Scientist: The target is the S-Ena type endospore appendage from Aneurinibacillus aneurinilyticus: MGCKDGMGFTCCPEKEFVQDKLCCDIRLTTTTATTVYILDSSIACAGLFASGMIKNCNTAVTDTLTVTFLRGTTTIRTITIPAGGCAAFTVSGFDTINVVAAAATPEAPAVGEICITPRYRIG

The starting nanobody, numbered sequentially along its chain, is: QVQLQESGGGLVQAGGSLRLSCAASGSSGIIAHMGWYRQAPGKQREFVAISISEVTLYAGSVKGRFTISRDNAKNTVYLQMNSLEPEDTAVYYCNVFWRRENYWGQGTQVTVSA

The predicted pose of the binder on its target:
Amino acid sequence: MGCKDGMGFTCCPEKEFVQDKLCCDIRLTTTTATTVYILDSSIACAGLFASGMIKNCNTAVTDTLTVTFLRGTTTIRTITIPAGGCAAFTVSGFDTINVVAAAATPEAPAVGEICITPRYRIG
Amino acid sequence: QVQLQESGGGLVQAGGSLRLSCAASGSSGIIAHMGWYRQAPGKQREFVAISISEVTLYAGSVKGRFTISRDNAKNTVYLQMNSLEPEDTAVYYCNVFWRRENYWGQGTQVTVSA
């Protein structure tokens, strides 16, 4: 099966893109919405899809993390992660991830981890 | 720029009820993150309740007594406060998240007398 004119394939007509895994600690000192991931829309024509996980490292059972994936101001998906839990995801069409902690102060911050492998097309 | 207008605060006796409203203007769409915080004298501002799209969260001290709700057509969030206790006395602030920024109202005083 070689390249054929009738199928419109040349080798590599579009660049496949892969971005290395990114991990960051989540440390929230307030319960207001906090942005933990941003993709500038000028970088990607077709938007973002990504796989990853978000871990809630809090210990008190009521200390949830609520994660929202946004495109601009539009909510794409919302996930609530219980204390000690982890949510793995594959989500497309977002440019922002926010986290809201159910409890957080400067003296007792909410803690967690986000790891994400974003993929976006160039061209 | 989002502007927030709170209303509904006042003085009430213990066991009573109040309903707070917060209307947001200046957004060009539905605001997904709308919530309530409070600050008692000499204390830090603390979380009370938030509505995130279809998800609601409550502080443990108010769960079962307070109910958050919203009207997306009016970009308005409400806090129904029942079974009020003197410990609920505080300035209550509306908070929204819009276009990667947090916005705050000026606050409305709630005072619960014994």

Colleague: Every structure and outcome here is computed, and none comes from measurement.

Scientist: Is the replacement N95G likely to make the binder stickier toward the target?

Colleague: No, it is predicted to be less sticky. The binder's Asn95, in CDR3, only grazes target Thr32, and the mutant cannot be placed reliably on the target. So small a contact hardly explains the loss, though glycine may loosen the base of the loop. The starting sequence remains the working design.

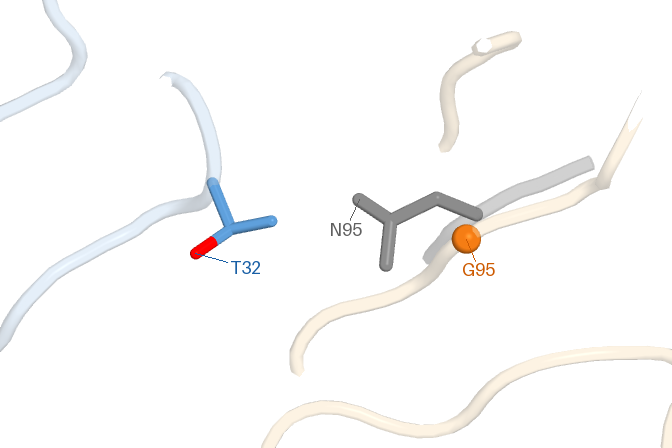
N95G beside target Thr32, with the old side chain gray, the new one orange and the target blue. Dashes in these pictures mark polar contacts in a single prediction; only those that persist from model to model count as bonds in the text.

Scientist: I only have budget for mutants that improve binding. Does R99Y qualify?

Colleague: It qualifies; predicted binding goes up. In CDR3, Arg99 just brushes target Thr73, whereas tyrosine rests against it. A flat ring probably covers threonine's methyl group better than a flexible, charged chain does. The gain comes even though the binder's Arg100 loses a hydrogen bond to the backbone of target Asp95. R99Y joins the working design.

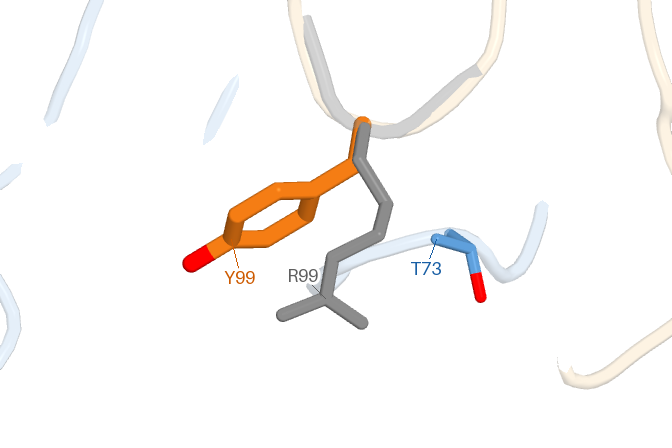
R99Y beside target Thr73.

Scientist: Relative to the working design, is the mutant with H33F and I52F a tighter or a looser binder?

Colleague: Tighter, by prediction. In CDR1, His33 lies against target Thr68 and Leu70; phenylalanine keeps both and adds Ala33 and Val100, a largely nonpolar patch that plausibly suits a nonpolar ring. In CDR2, Phe52 meets target Thr66 and Val100, as isoleucine does. Elsewhere, binder Ser53 gains a hydrogen bond to target Thr78 and binder Leu57 reaches target Ala102, while binder Tyr37 loses its packing against target Thr31. The credit cannot be divided here, and both replacements are kept.

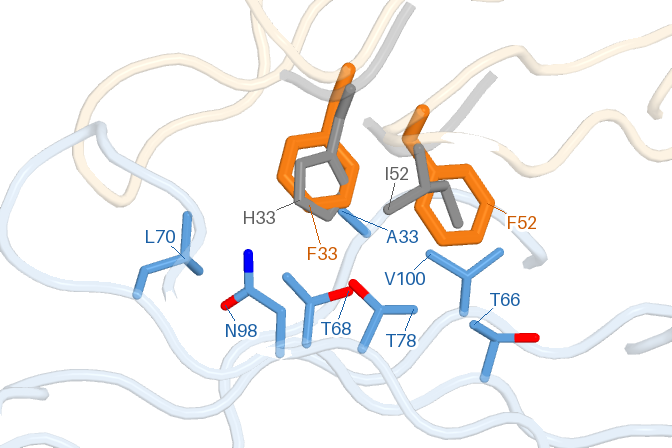
H33F and I52F with target Ala33, Thr66, Thr68, Leu70 and Val100.

Scientist: True or false: A32V, N95H and W98H together would cost the binder some of its binding.

Colleague: False; it is predicted to gain a great deal. In CDR1, Ala32 scarcely reaches target Thr75, while the larger valine settles against target Leu70 and Thr73. In CDR3, His95 presses on target Thr32, which asparagine only grazes, but His98 gives up most of tryptophan's contact with target Thr73.

The neighbours adjust too: binder Phe33 picks up target Asn98 as binder Phe97 leaves it, binder Val55 reaches target Thr66, and binder Ser53 trades its bond to target Thr78 for packing against Thr75. Better filling at binder positions 32 and 95 may explain the gain, though no replacement is isolated. All three go forward.

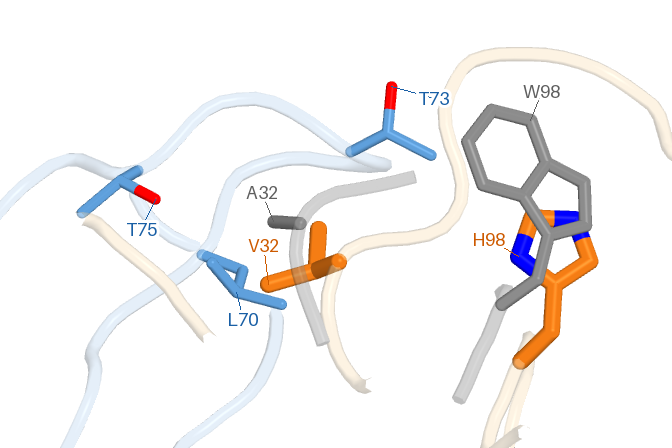
A32V and W98H with target Leu70, Thr73 and Thr75.

Scientist: Do S28I and F33W favour binding or disfavour it?

Colleague: They strongly disfavour it in the predictions. Binder Ser28, in CDR1, is only just in reach of target Thr73, but binder Phe33 sits among target Ala33, Leu70, Asn98 and Val100. The mutant has no dependable bound structure. Tryptophan may be too large for that space, although S28I could contribute. Neither is kept.

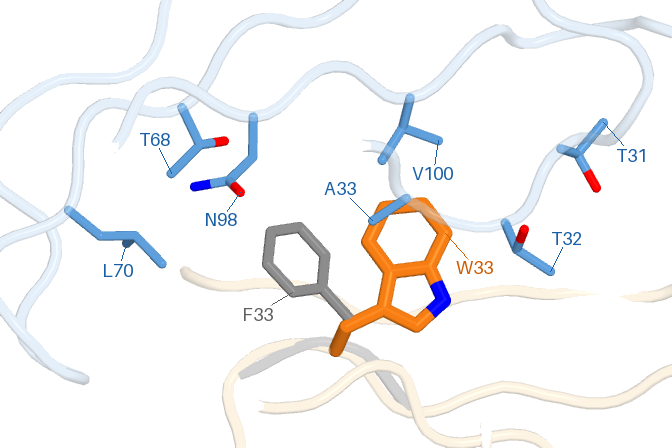
F33W laid onto the working design's pose, near target Ala33, Leu70, Asn98 and Val100.

Scientist: What do F52I, Y99F and R100P do to binding?

Colleague: They weaken predicted binding. Binder Ile52 still meets target Thr66 and Val100. The binder's ring at 99 leaves target Thr73 for Thr35 and Ile38, the former partners of binder Arg100, while proline makes no lasting contact. Binder Val55 and Phe97 also lose target Thr66 and Thr34, respectively. Proline's rigid backbone may reshape CDR3, but the three effects are entangled. The working design stands.

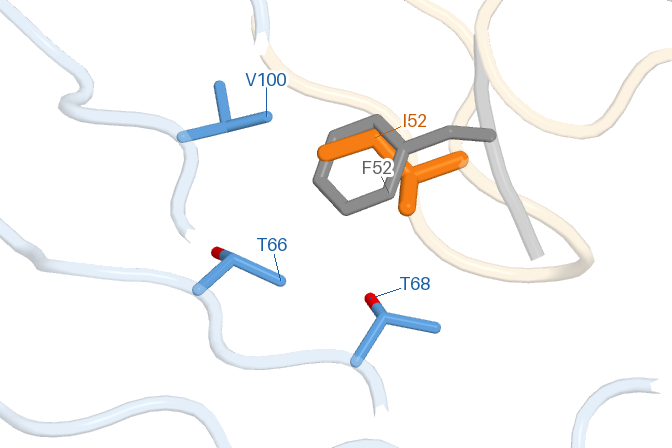
F52I with target Thr66, Thr68 and Val100.

Scientist: Are F33Y, F52I and S53D likely to make the binder stickier?

Colleague: No, the mutant is expected to be less sticky. Binder Tyr33 gains a hydrogen bond to target Asn98 but loses Leu70. In CDR2, Asp53 touches target Thr75 without serine's hydrogen bond, and Ile52 keeps phenylalanine's partners. Binder Val32 also slips off target Thr73, and binder Ile50 off target Val100. The new polar bond apparently cannot repay these losses, and none of the replacements stays.

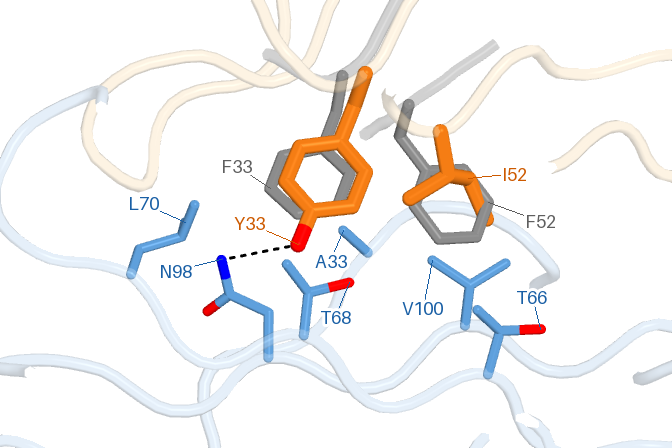
F33Y and F52I with target Ala33, Thr66, Leu70, Asn98 and Val100.

Scientist: On a budget reserved for better binding, does F33V qualify?

Colleague: It doesn't; predicted binding falls sharply, and no bound arrangement is trustworthy. Valine is nonpolar too, but probably too short to span target Ala33, Leu70, Asn98 and Val100 as the ring does. This lone replacement points directly to the importance of binder Phe33, which stays.

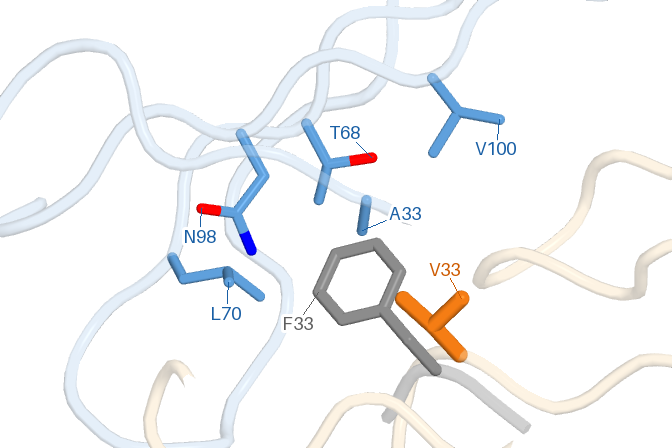
F33V with target Ala33, Thr68, Leu70, Asn98 and Val100.

Scientist: Is the S53Y mutant tighter or looser than the working design?

Colleague: Far looser, as modelled. Binder Ser53 both nestles against target Thr75 and hydrogen-bonds to it, while the mutant finds no convincing fit. Tyrosine also has a hydroxyl, but at the end of a bulky ring that likely cannot fit so close to the target strand. Serine is retained.

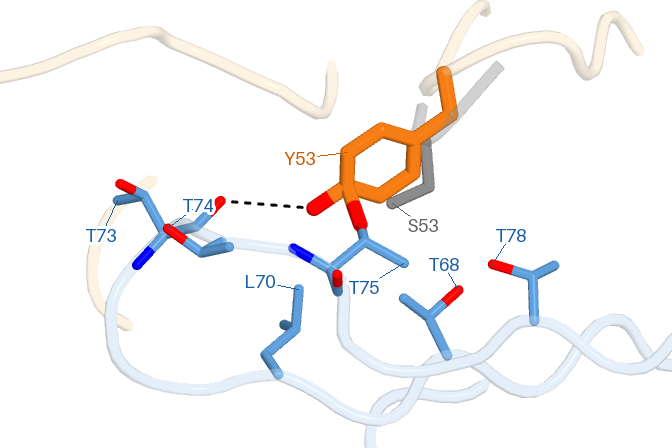
S53Y with target Leu70, Thr73, Thr75 and Thr78.

Scientist: True or false: S53Y combined with Y99F would cost some binding.

Colleague: True, a great deal of predicted binding is lost. Binder Ser53 and Tyr99 normally engage target Thr75 and Thr73, respectively, and the mutant's placement is too uncertain to assign new contacts. S53Y alone is already very damaging, so this says little about Y99F beyond its failure to compensate. Both are dropped.

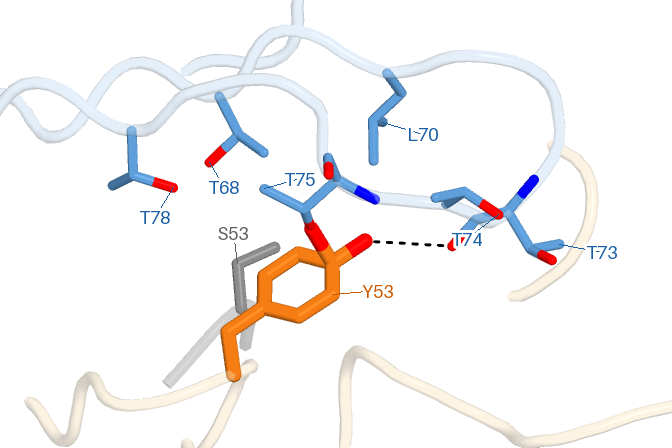
S53Y with target Thr68, Leu70, Thr74 and Thr75.

Scientist: Do F52I, H95N and Y99N favour binding or disfavour it?

Colleague: They are predicted to disfavour it. Binder Ile52 keeps target Thr66 and Val100, but binder Asn95 only skims target Thr32, and binder Asn99 loses the hold on target Thr73. The binder's Tyr37, Asn102 and Trp104 gain contacts along target Thr31 to Ala33, while its Val32, Phe33 and Val55 each lose some packing. Exchanging three rings for smaller side chains probably leaves a poorer fit, and the working design is unchanged.

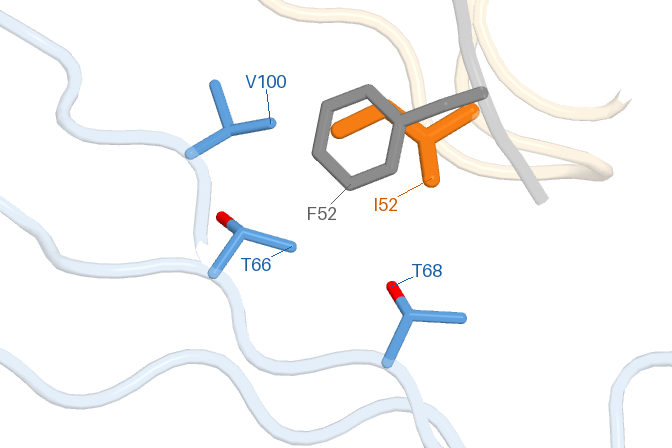
F52I beside target Thr66, Thr68 and Val100.

Scientist: What do S28E, L57M and F97R do to binding?

Colleague: They greatly weaken computed binding, leaving no reliable picture of the complex. Binder Ser28 and Leu57 are at the fringe of the interface, whereas Phe97, in CDR3, lies against target Ala33 and Thr34. Putting a charge against those uncharged residues is a plausible cause, though it is not isolated. None is carried forward.

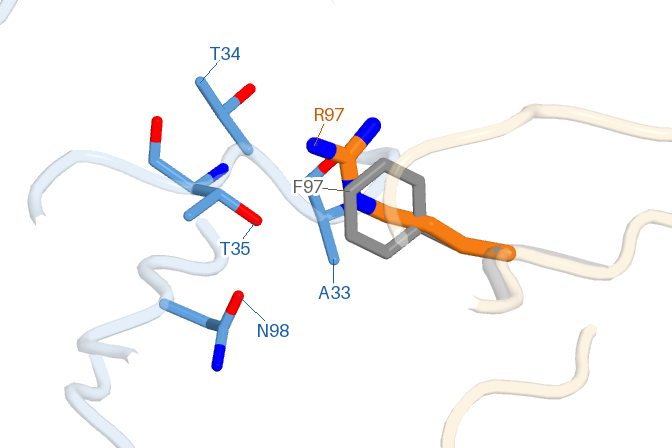
F97R laid onto the working design's pose, near target Ala33, Thr34, Thr35 and Asn98.

Scientist: Are S53M, L57K and N102Y likely to make the binder stickier?

Colleague: No, the prediction is much less sticky, with no settled binding position. Beforehand, binder Leu57 only brushes target Val100 and Ala102, and binder Asn102 target Thr32. Methionine at binder position 53 adds bulk and removes the hydroxyl near target Thr75, which fits the S53Y result, but the other replacements may share the blame. All are set aside.

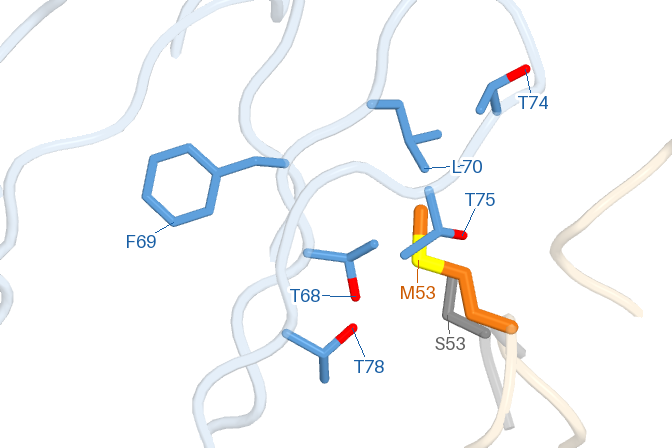
S53M laid onto the working design's pose, near target Thr68, Leu70, Thr75 and Thr78.

Scientist: If I pay only for improved binding, does S28D with F97Y qualify?

Colleague: It doesn't; predicted binding is about flat. Binder Asp28 stays as marginal to target Thr73 as serine is. Binder Tyr97 keeps target Ala33 and exchanges packing on Thr34 for hydrogen bonds to the side chain and backbone of target Thr35. Those bonds may just offset the lost packing and the cost of stripping water from the hydroxyl. The working design keeps Ser28 and Phe97.

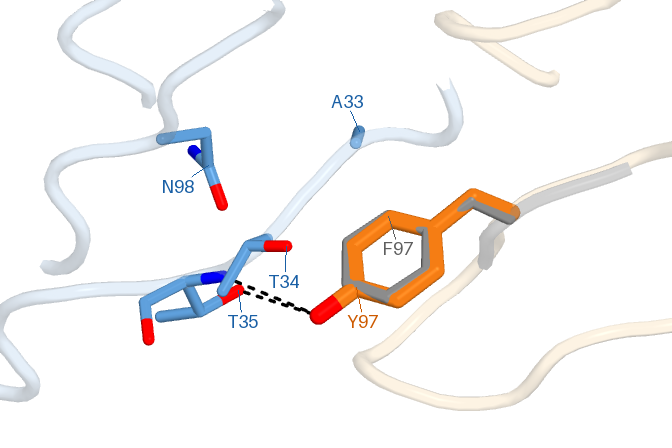
F97Y with target Ala33, Thr34, Thr35 and Asn98.

Scientist: Is the mutant with F33Y, F52I and H95N tighter or looser than the working design?

Colleague: Much looser, by prediction. Binder Tyr33 hydrogen-bonds to target Thr68 and Asn98 but lets go of Leu70. Binder Ile52 keeps the same partners, and binder Asn95 nearly leaves target Thr32. Although the binder's Asn102 and Trp104 move against that threonine, its Val32 and Val55 lose target Thr73 and Thr66. Added hydrogen bonds seem unable to make up for packing lost at several sites, and nothing is adopted.

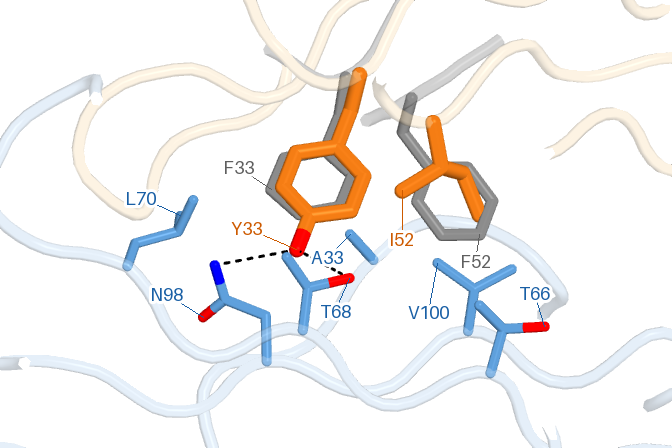
F33Y and F52I with target Thr66, Thr68, Leu70, Asn98 and Val100.

Scientist: True or false: F52L would cost the binder some binding.

Colleague: True, modelled binding is lost. Leucine touches target Thr66 and Val100 just as phenylalanine does, while binder Tyr99 gains target Gly72 and binder Val32 loses target Thr73. These contacts do not clearly explain the drop; a broad ring may simply cover the strand surface better. Binder Phe52 stays.

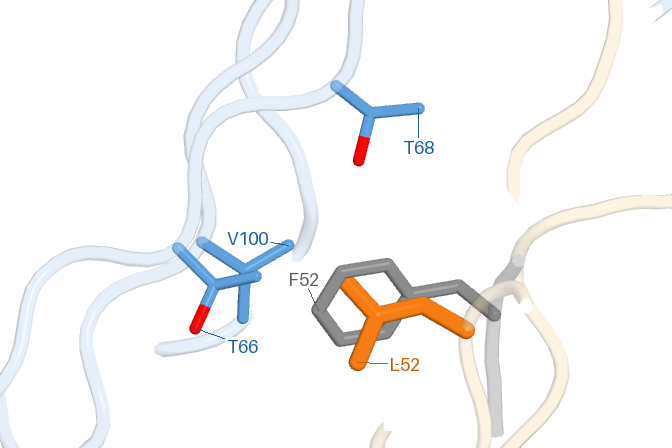
F52L with target Thr66, Thr68 and Val100.

Scientist: Do F33S, S53Y and F97H favour binding or disfavour it?

Colleague: They heavily disfavour predicted binding, and the mutant's position on the target is unresolved. Serine removes the binder ring that reaches target Leu70 and Val100, histidine offers a more polar ring to target Ala33 and Thr34, and S53Y is damaging even alone. Their shares cannot be separated, and all are discarded.

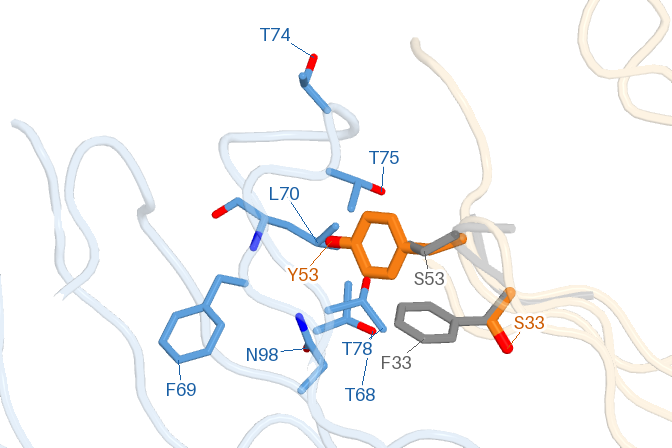
S53Y and F33S laid onto the working design's pose, near target Thr68, Leu70, Thr75 and Asn98.

Scientist: What does I50H do to binding?

Colleague: Nothing notable; predicted binding holds steady. Ile50, in CDR2, leans on target Val100. Histidine keeps that contact, adds target Thr32 and hydrogen-bonds to the backbone of target Thr31, while binder Val55 loses target Thr66. That loss and the cost of burying a polar ring may cancel the gains. Isoleucine remains.

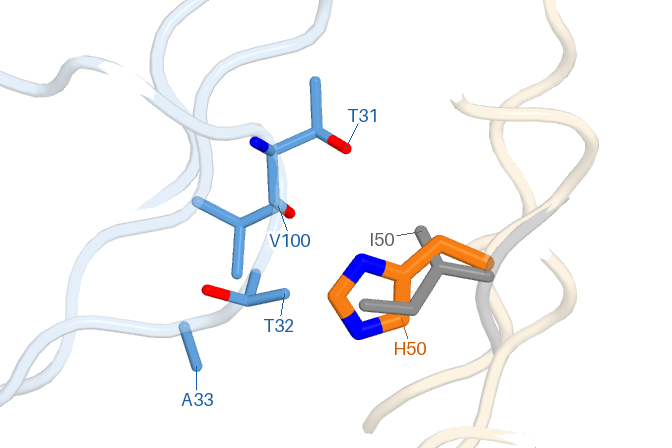
I50H with target Thr31, Thr32, Ala33 and Val100.

Scientist: Are F33Y, F52V and H95N likely to make the binder stickier?

Colleague: No, it is expected to be far less sticky. Binder Tyr33 again trades target Leu70 for hydrogen bonds to Thr68 and Asn98, binder Val52 offers less surface to target Thr66 and Val100, and binder Asn95 hardly reaches target Thr32. The binder's Tyr99 and Trp104 gain contacts, but its Val32 and Ser53 lose packing against target Thr73 and Thr75. The losses probably accumulate, and the working design stands.

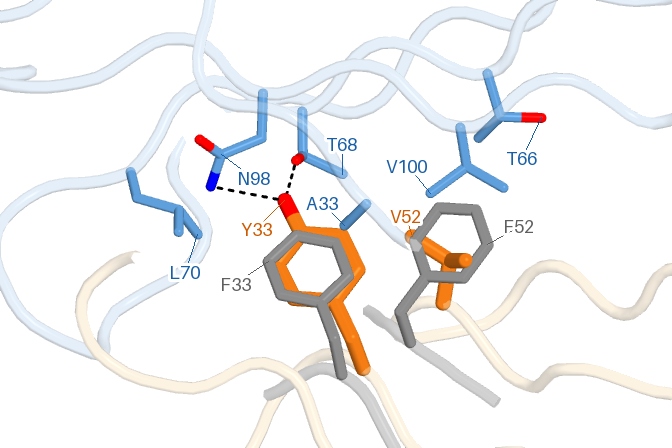
F33Y and F52V with target Thr66, Thr68, Leu70, Asn98 and Val100.

Scientist: Which design is best overall?

Colleague: The one carrying A32V, H33F, I52F, N95H, W98H and R99Y. It is predicted to bind far better than the start, with a confidently modelled interface: QVQLQESGGGLVQAGGSLRLSCAASGSSGIIVFMGWYRQAPGKQREFVAISFSEVTLYAGSVKGRFTISRDNAKNTVYLQMNSLEPEDTAVYYCHVFHYRENYWGQGTQVTVSA

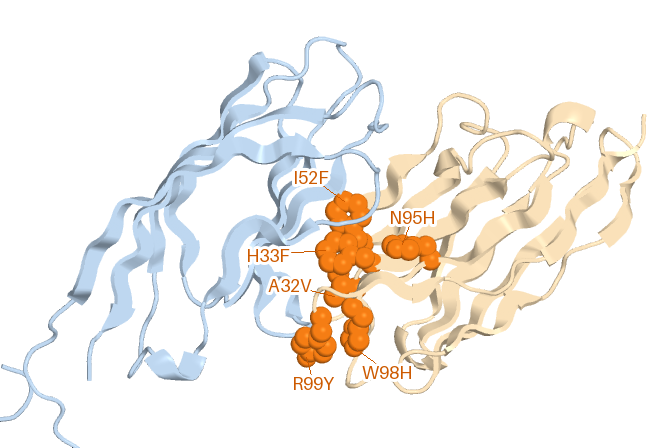
The whole final complex, with the target pale blue, the binder pale orange and the side chains that differ from the start as orange spheres.

Scientist: What does this target want from a binder?

Colleague: The predictions favour rings and nonpolar side chains fitted closely to its threonine-rich surface. Single replacements support Phe33 on the binder, against target Ala33, Leu70, Asn98 and Val100; binder Phe52 over target Thr66 and Val100; binder Tyr99 on target Thr73; and a small hydrogen-bonding serine at binder position 53, beside target Thr75.

Binder Val32, on target Leu70 and Thr73, and binder His95, on target Thr32, are favoured as part of a group. The binder's Phe97 and Arg100 cover target Ala33 to Thr35 and Ile38, and its framework Tyr37 and Phe47 hold the loop around target Thr31. Histidine at binder position 50 is tolerated, as is tyrosine at 97 alongside aspartate at 28, without predicted gain.

On the binder, the predictions argue against shrinking Phe33, replacing Phe52 with an aliphatic side chain, adding bulk at 53 or putting glycine at 95. Tryptophan or tyrosine at 33, arginine at 97 and proline at 100 also look unfavourable, though they appear only in combinations. Extra hydrogen bonds alone are a poor guide to predicted binding here, especially when they come at the expense of packing.